The target was an HTH luxR-type domain-containing protein from Pedobacter.

Target sequence: MMNEPKIKSALYTKMPAELRRVKIFSSRELEILRLLAEGLDSKQIGEVLYLSTLTVRKHRQNMQIRHRCSNTAALISFAFRSGFLT

Starting nanobody, numbered sequentially along the chain: QVQLQESGGGLVQTGGSLRLSCKASGRTDDIFVVAWSRQAPGKQREFVASINVFTGSAYYSGSVKGRFTVSRDNAKETVYLQMNDLKPEDSAVYYCAAAEKRRRRLRNGRWVYWGRGTQVTVSS

Predicted structure:
């Protein structure tokens, strides 16, 4: 059975340059997702990453909207299933 | 409440290794994540790595993945950052931070504690 992350990774590396500009998660977004998965809230994440709490919340909302996830649990699950978190 | 002390910094040549320590003291029972960050002169502080001290789950920024390893020794209440294949761009003050679980609502308290930092200098 092919792992969904392997399929997406292979497709990403072979995409035309214009499609590669639409990254699934930025480096900053991945940092936020990992800390969310460990149980930190937006205030704690902001302190660890040197961002305002509002900035962290905006990143979370933007990711949820972009990936059509209704809540944080769905977003984290998506990131694990897609291979961006391990 | 919780005090963090970084140690292990120093001067090392390109390609060398260093091991940083973050020792926690005080009321540490509720600390669940320790993170390393660094700040070079004139640059913004950046995330390096984190570890959940109960599960051992670790995460690394892209710039250090494969070269750095974070680990824990809960008996010593210490988290380590093993830094291998060091490069001049790794030169910075390294800070550890500890995130605390909430036992009660802390409406005006801090939930993250910071150490004072330790200097790492990587020469050519």
């Amino acid at each position: 059975m092919m792992n969904e992350p392997k399929i997406k990774s292979a497709l990403y590396t072979k995409m035309p340059a214009e499609l590669r500009r639409v990254k699934i998660f930025s480096s900053r977004e991945l940092e936020i997702l990992r800390l969310l998965a460990e149980g930190l809230d937006s205030k704690q994440i902001g302190e660890v990453l040197y961002l305002s709490t509002l900035t962290v919340r905006k990143h979370r909302q933007n990711m949820q909207i972009r990936h059509r996830c209704s809540n944080t649990a769905a977003l984290i699950s998506f990131a694990f299933r897609s291979g961006f978190l391990t | 409440q919780v005090q963090l002390q970084e140690s292990g910094g120093g001067l090392v040549q390109t390609g060398g290794s260093l091991r940083l320590s973050c020792k926690a003291s005080g009321r540490t029972d509720d600390i669940f994540v320790v993170a390393w960050s660094r700040q070079a002169p004139g640059k913004q502080r950046e995330f390096v790595a984190s570890i959940n001290v109960f599960t051992g789950s670790a995460y690394y920024s892209g710039s250090v993945k494969g070269r750095f390893t974070v680990s824990r020794d809960n008996a010593k209440e210490t988290v380590y950052l093993q830094m291998n294949d060091l490069k001049p761009e790794d030169s910075a003050v390294y800070y550890c931070a500890a995130a605390e679980k909430r036992r009660r609502r802390l409406r005006n308290g801090r939930w993250v504690y910071w150490g004072r930092g330790t200097q790492v200098t990587v020469s050519s």

All structures and binding outcomes here are in silico predictions, not measurements.

## Variant 1: residues 32, 57 and 109

We begin with three nanobody mutations: F32Y, S57L and G109D. F32, in CDR1, had rested against the target's G39 and L40. S57, in CDR2, had hydrogen-bonded to target R34 and E38, while G109, in CDR3, only grazed target K43.

The modelled interaction got much weaker, and the nanobody could not be placed reliably. Leucine cannot make serine's side-chain hydrogen bonds, which may have mattered, but any of the three mutations could have contributed.

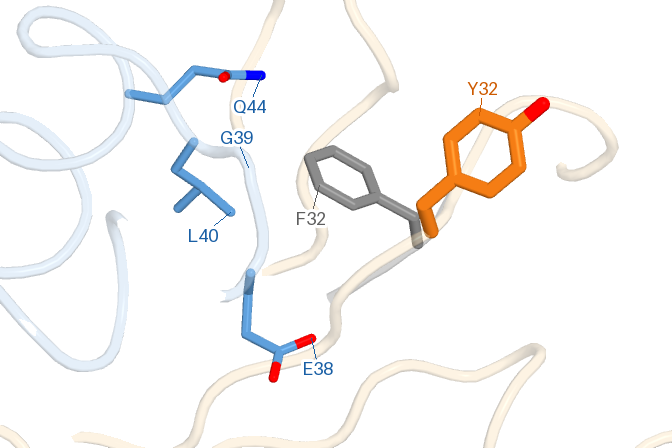
F32Y beside target E38, G39, L40 and Q44, with the old side chain in gray, the new one in orange and target residues in blue. The close-ups each come from a single predicted structure, whose polar contacts are dashed; the text goes by what most predictions agree on, which may be fewer bonds.

## Variant 2: residues 59 and 99

Next came Y59D and A99I. The ring of Y59, in CDR2, had lain along target L30, E31 and R34, and A99, in CDR3, had touched target L40.

The pair was expected to reduce affinity sharply, and no dependable binding arrangement emerged. Aspartate replaced a broad ring with a small negative group near the target's acidic E31, plausibly a poor trade. Isoleucine may also have been too bulky.

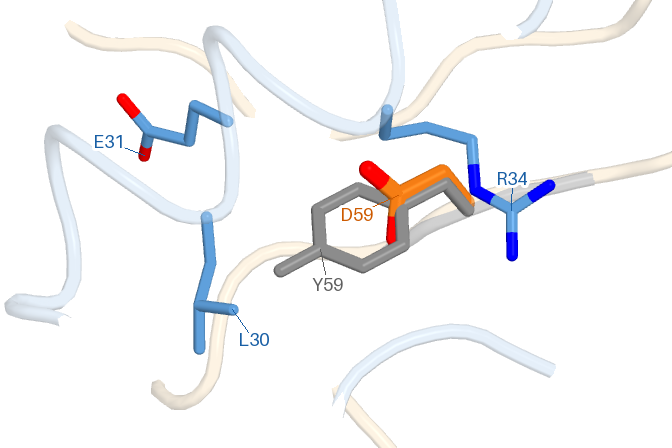
Y59D, laid onto the earlier design's pose, with target L30, E31 and R34.

## Variant 3: residues 50, 100 and 112

This variant combined S50N, E100S and V112Y. S50, in CDR2, had only brushed target L35. In CDR3, E100 had made a backbone hydrogen bond to target Q44, and V112 had nestled against target Q44, E47 and V48.

Again the modelled interaction was far weaker, with the binding position uncertain. Serine could in principle keep a backbone bond, so crowding by the larger residues at 50 or 112 seemed a likelier explanation.

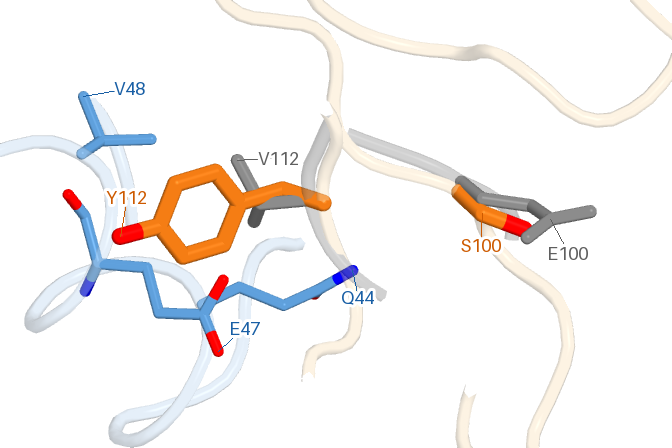
V112Y and E100S, laid onto the earlier design's pose, with target Q44, E47 and V48.

## Variant 4: residues 57 and 112

S57D replaced the serine bonded to target R34 and E38, and V112T replaced the valine beside target Q44, E47 and V48.

A large reduction in affinity was expected, and the complex had no trustworthy geometry. Aspartate might pair with target R34, but it could also repel target E38. Threonine kept valine's shape while making a nonpolar contact more polar.

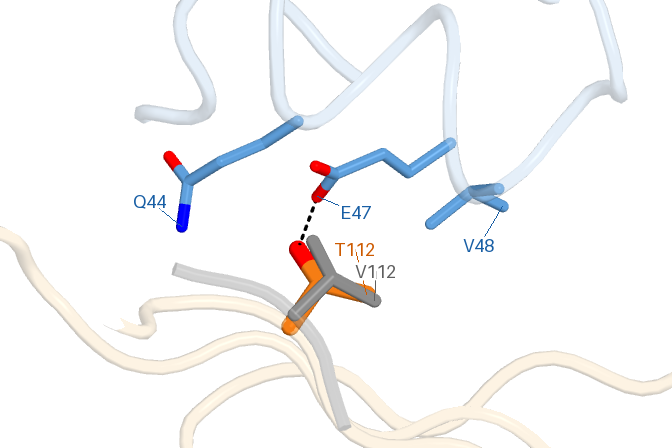
V112T with target Q44, E47 and V48.

## Variant 5: residues 32, 59 and 112

Here F32H, Y59F and V112E altered three nonpolar contacts. F32 had met target G39 and L40, Y59 target L30, E31 and R34, and V112 target Q44, E47 and V48.

The modelled interaction weakened greatly, leaving the nanobody's placement unresolved. Y59F removed only a hydroxyl. A more obvious suspect was the glutamate at 112, which would bring negative charge toward target E47.

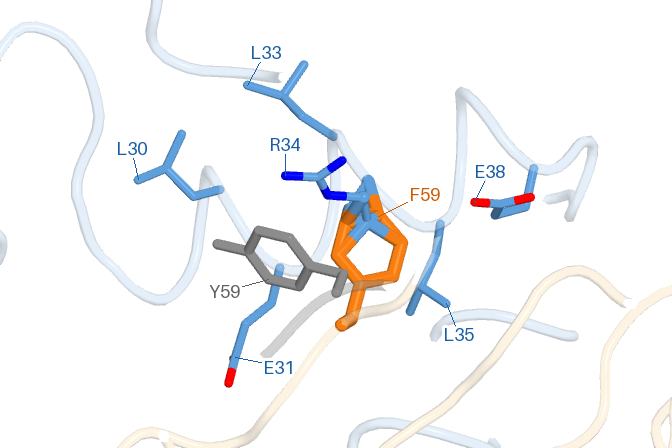
Y59F among target L30, E31, L33, R34, L35 and E38.

## Variant 6: residues 52, 109 and 112

The mutations were N52D, G109Y and V112I. N52, in CDR2, had hydrogen-bonded to target E38. G109 had skimmed target K43, and V112 had sat against target Q44, E47 and V48.

Together they were expected to reduce affinity substantially, and no reliable contacts could be read. Unlike asparagine, a charged aspartate cannot donate a side-chain hydrogen bond to glutamate, so attraction may have turned into repulsion. Losing a flexible glycine could also have disturbed CDR3.

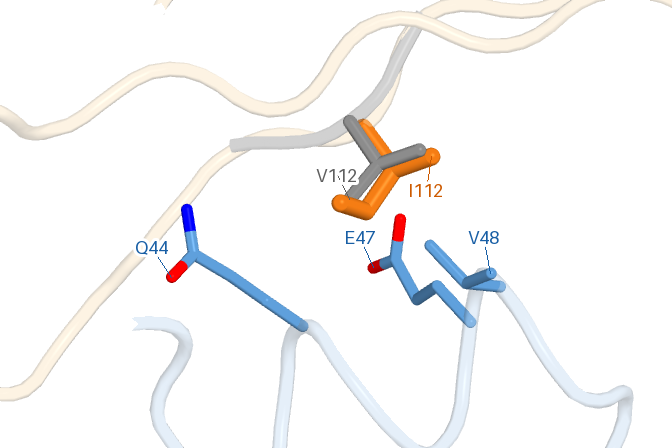
V112I, laid onto the earlier design's pose, with target Q44, E47 and V48.

## Variant 7: residues 59 and 112

Y59E removed the ring lying along target L30, E31 and R34, while V112Q changed the side chain next to target Q44, E47 and V48.

The modelled interaction became much weaker, with no clear docking position. Both mutations put flexible polar groups where nonpolar surface had been, and the new glutamate may have been unwelcome near target E31 and E38.

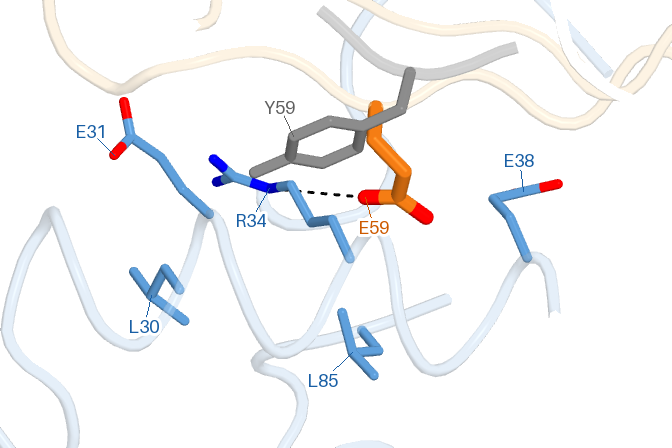
Y59E with target L30, E31, R34, E38 and L85.

## Variant 8: residues 52 and 110

N52Y replaced the asparagine bonded to target E38. R110Y, in CDR3, replaced an arginine that had only lightly touched target E47.

This variant was expected to reduce affinity, and it docked differently. Y52 now lay against target I24, F78 and S82. Y110 contacted target K14 and M15, made a backbone-to-backbone hydrogen bond with target Y12, and bonded to the backbone of target G83. These contacts apparently did not make up for the original interface.

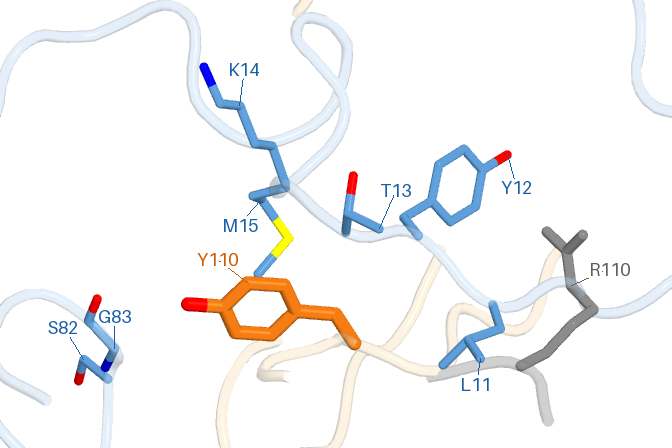
R110Y, with the old binder laid onto the new pose, near target Y12, K14, M15 and G83.

## Variant 9: residues 32, 100 and 112

F32H and V112T returned, this time with E100K. F32 had touched target G39 and L40, the backbone of E100 had bonded to target Q44, and V112 had contacted target Q44, E47 and V48.

The modelled interaction got weaker, and the binding geometry was uncertain. More polar residues at 32 and 112 may have cost some packing, though there were no dependable contacts to confirm it. The starting nanobody remained the best design so far.

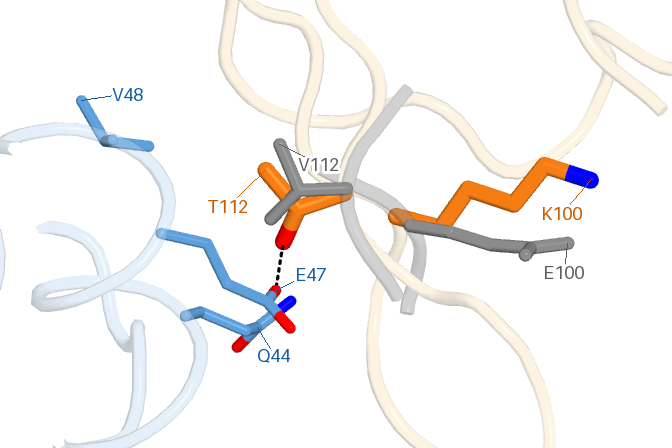
V112T and E100K with target Q44, E47 and V48.

## Variant 10: residues 54 and 57

F54N and S57R both fell in CDR2. F54 had made no consistent contact with the target, whereas S57 had hydrogen-bonded to target R34 and E38.

The pair was expected to enhance affinity and became the best design so far. R57 formed a salt bridge with target E38 and a hydrogen bond to the backbone of target T86. Nanobody Y59 traded target L30 and E31 for packing and a hydrogen bond with E38, while V112 lost touch with target V48.

The arginine's reach and positive charge probably suited E38, consistent with the poorer predictions for variants carrying leucine or aspartate here. N54 still made no lasting contact, but an indirect contribution could not be excluded.

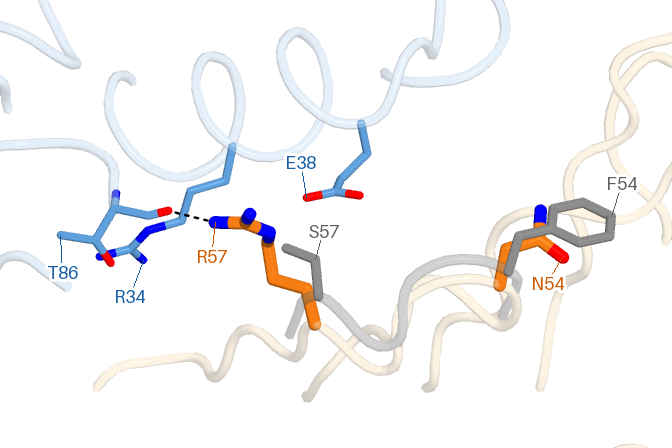
S57R and F54N with target R34, E38 and T86.

## Variant 11: residues 33 and 59

With both mutations carried forward, V33I and Y59R were added. V33, in CDR1, had touched target L40. Y59 had lain against target R34 and E38 and hydrogen-bonded to the latter.

The modelled interaction got much weaker. I33 reached target E38 as well as L40, and R59 kept contact with target R34 and formed a salt bridge with E38. But nanobody R57 lost its own bridge. In the framework, F47 lost target V48 and L49, although W114 gained target E47. The two arginines may have competed for one glutamate, shifting the rest of the interface.

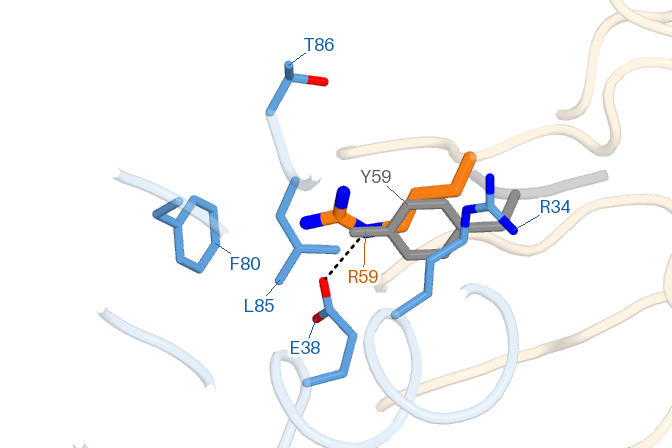
Y59R with target R34, E38, F80, L85 and T86.

## Variant 12: residues 52 and 59

N52K and Y59W changed two residues that had hydrogen-bonded to target E38. Y59 had also rested against it and against target R34.

Affinity was expected to fall steeply, and no convincing complex formed. Lysine can pair with glutamate, but with nanobody R57 already there, a longer, positive side chain may have crowded the site. Tryptophan also added bulk and lacked tyrosine's hydroxyl.

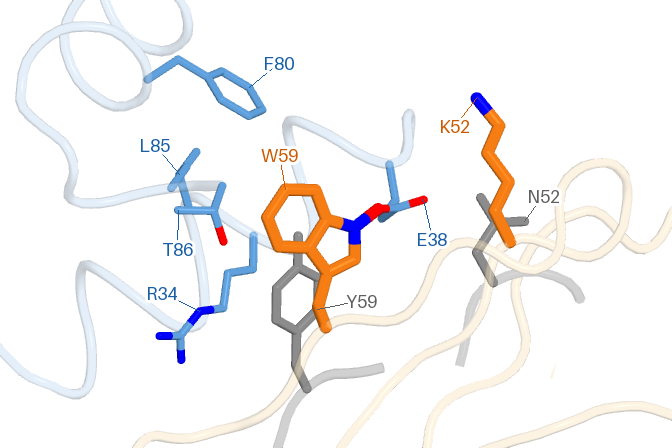
Y59W and N52K with target R34, E38, F80, L85 and T86.

## Variant 13: residues 52 and 99

N52K appeared again, now with A99S. N52 had bonded to target E38, and A99 had touched target L40.

This modelled interaction was also far weaker, with no reliable placement. Two large losses sharing N52K made the lysine a likely cause, although serine's hydroxyl may also have been a poor match for the target's leucine.

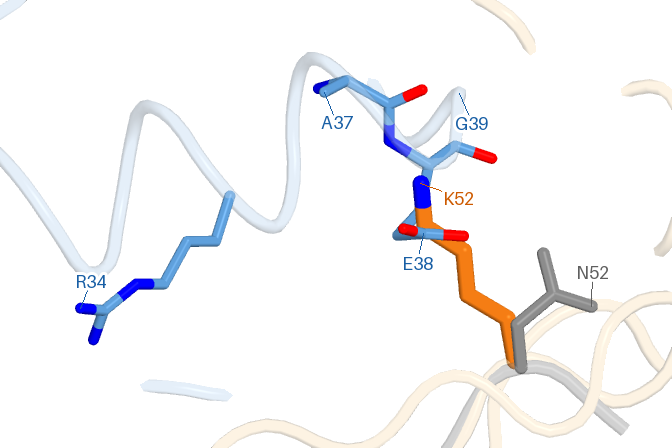
N52K, laid onto the earlier design's pose, with target R34, A37, E38 and G39.

## Variant 14: residues 99, 106 and 111

A99V, L106R and W111S all lay in CDR3. A99 had touched target L40, and L106 had no regular partner. W111 had leaned on target D41 and Q44, with a backbone hydrogen bond to Q44.

The modelled interaction got stronger, making this the best design so far. V99 contacted both target L40 and Q44, S111 hydrogen-bonded to Q44, and R106 still had no steady partner. Nanobody R102, itself unchanged, gained a salt bridge with target D41, though it also approached the positive target K43.

Removing tryptophan's bulk may have let R102 reach D41. Valine may have filled its space better than alanine, without the extra length of the isoleucine in variant 2. No mutation could be credited alone, and all three were carried forward.

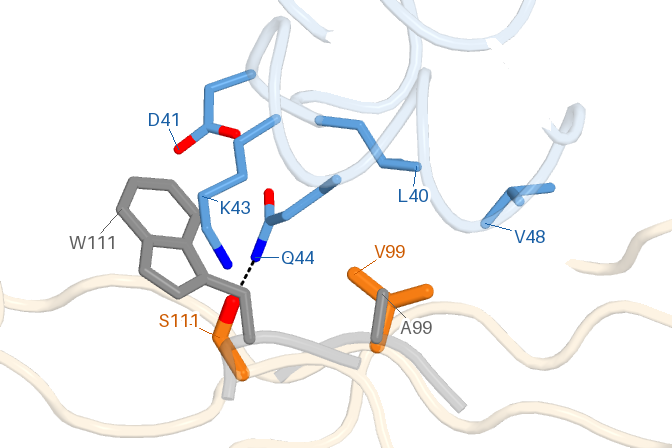
A99V and W111S with target L40, D41, K43, Q44 and V48.

## Variant 15: residues 32 and 59

F32A removed the ring resting on target G39 and L40. Y59F removed the hydroxyl from the tyrosine that had contacted target R34 and bonded to E38.

The modelled interaction was essentially unchanged, so neither mutation was kept. A32 made no consistent contact, and F59 settled along target L30, E31 and R34. Nanobody V33 gained target E38, and F47 gained target E31. R102 drew away from target K43, while R57 approached the like-charged target R34. Gains and losses may have balanced, suggesting that neither the ring at 32 nor the hydroxyl at 59 was indispensable.

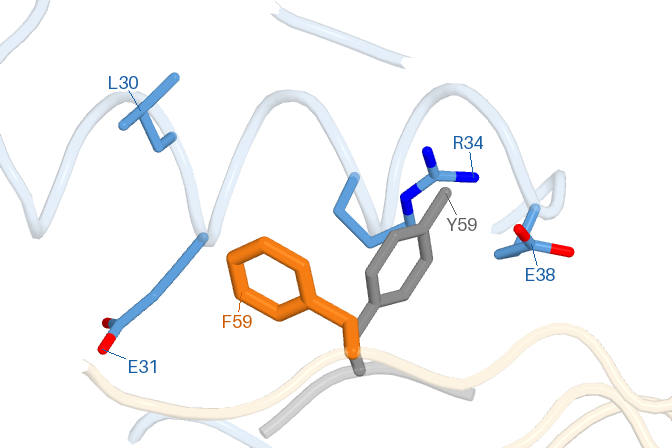
Y59F with target L30, E31, R34 and E38.

## Variant 16: residues 102 and 112

R102K changed the arginine paired with target D41 and close to K43. V112F enlarged the valine touching target Q44 and E47.

These mutations were expected to reduce affinity. K102 kept the salt bridge, F112 contacted target E47 and V48 but not Q44, and nanobody A35 gained target V48. The contacts did not clearly explain the loss, though the ring may have fitted less well than compact valine.

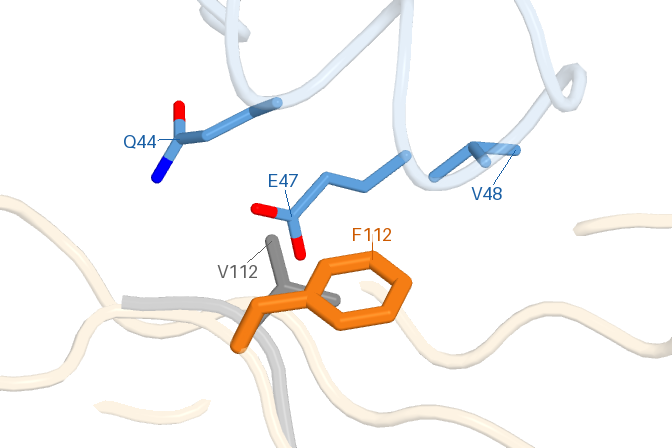
V112F with target Q44, E47 and V48.

## Variant 17: residues 50, 57 and 59

This variant carried S50T, R57F and Y59S. S50 had grazed target L35, R57 had formed the salt bridge with target E38, and Y59 had contacted target R34 and bonded to E38.

The modelled interaction weakened drastically. T50 still only brushed target L35, F57 skimmed target E38 and T86, and S59 scarcely reached target R34. Nanobody F47 exchanged target V48 for E31. Losing two of E38's polar partners, along with tyrosine's packing, was the likeliest reason.

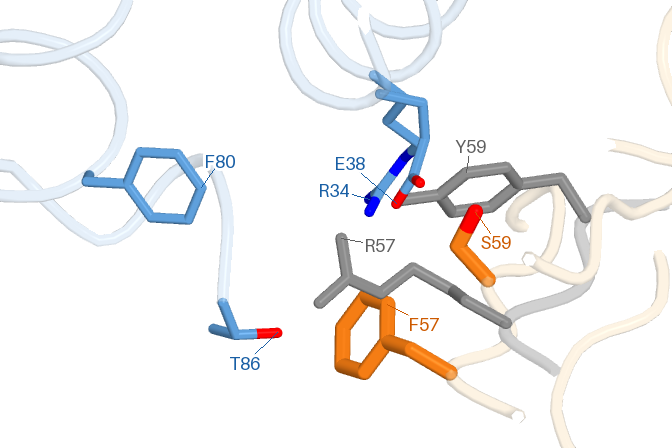
R57F and Y59S with target R34, E38, F80 and T86.

## Variant 18: residues 100 and 109

E100R reversed the charge of a residue whose backbone had bonded to target Q44. G109E changed a glycine that by then had no consistent target contact.

Predicted affinity stayed about level, and the mutations were not kept. R100 preserved the backbone bond, E109 found no steady partner, and nanobody R102 added packing against target D41 and Q44. A contact made through the backbone probably left the side chain at 100 fairly free to vary.

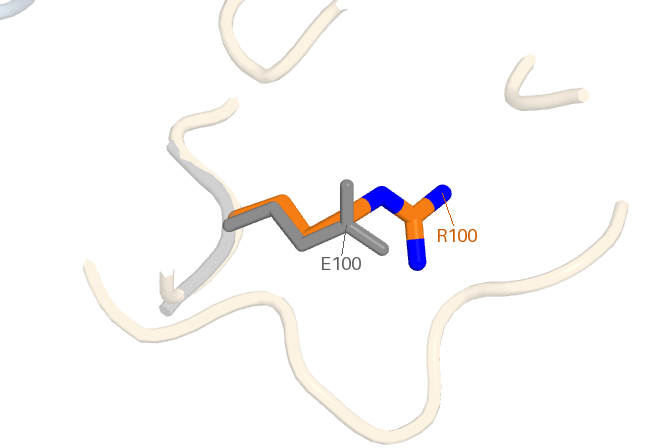
E100R, with no target residue close enough to be drawn.

## Variant 19: residues 33 and 102

V33R replaced the valine touching target L40, and R102Y replaced the arginine paired with target D41 and near K43.

The pair was expected to reduce affinity greatly, and the nanobody's position became uncertain. A long, charged side chain probably suited the leucine poorly, and tyrosine could not supply the salt bridge.

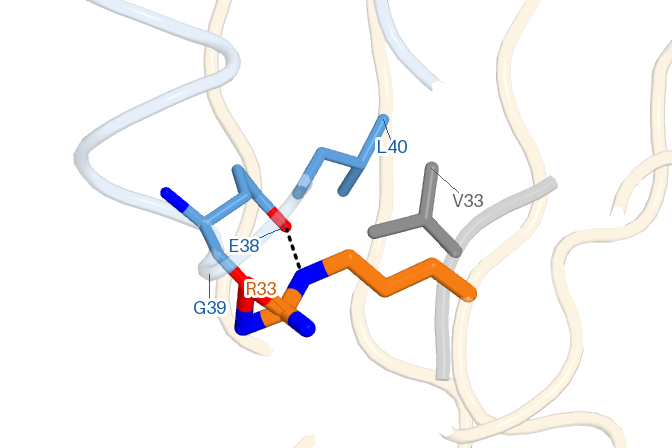
V33R with target E38, G39 and L40.

## The resulting design

The overall best was variant 14, carrying F54N, S57R, A99V, L106R and W111S. Its modelled interaction was much stronger than that of the starting nanobody, although the predicted interface was only moderately certain.

Final sequence: QVQLQESGGGLVQTGGSLRLSCKASGRTDDIFVVAWSRQAPGKQREFVASINVNTGRAYYSGSVKGRFTVSRDNAKETVYLQMNDLKPEDSAVYYCAAVEKRRRRRRNGRSVYWGRGTQVTVSS

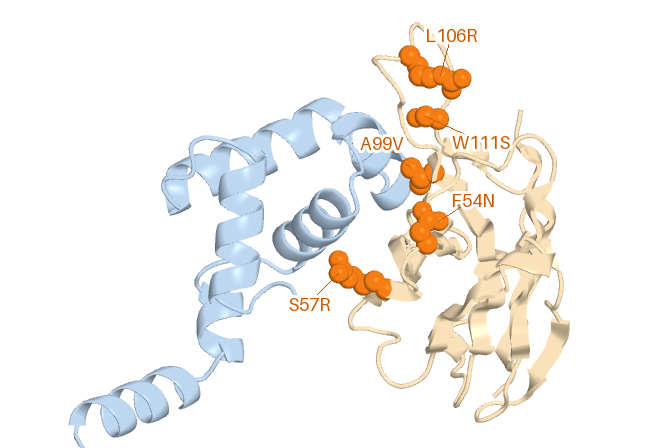
The whole final complex, with the target in pale blue, the nanobody in pale orange and side chains that differ from the start as orange spheres.

## What the predictions favor

Because mutations always came in groups, these preferences are inferences. Around target E38, the predictions favor a small hydrogen-bond donor at nanobody position 52, arginine at 57 and a tyrosine or phenylalanine ring at 59 lying against target R34.

At target L40, they favor compact nonpolar side chains, with valines at 33 and 99. F32 added contact there but seemed replaceable, while framework F47 covered target V48 and L49. In CDR3, they favor arginine at 102 for target D41, a small polar serine at 111 for target Q44, and valine at 112 against target Q44 and E47. Position 100 contributed through its backbone and appeared tolerant.

The predictions argue against acidic residues at 52, 57, 59 or 112, a second positive residue crowding target E38, a long charged residue at 33, and extra bulk or polarity at 112.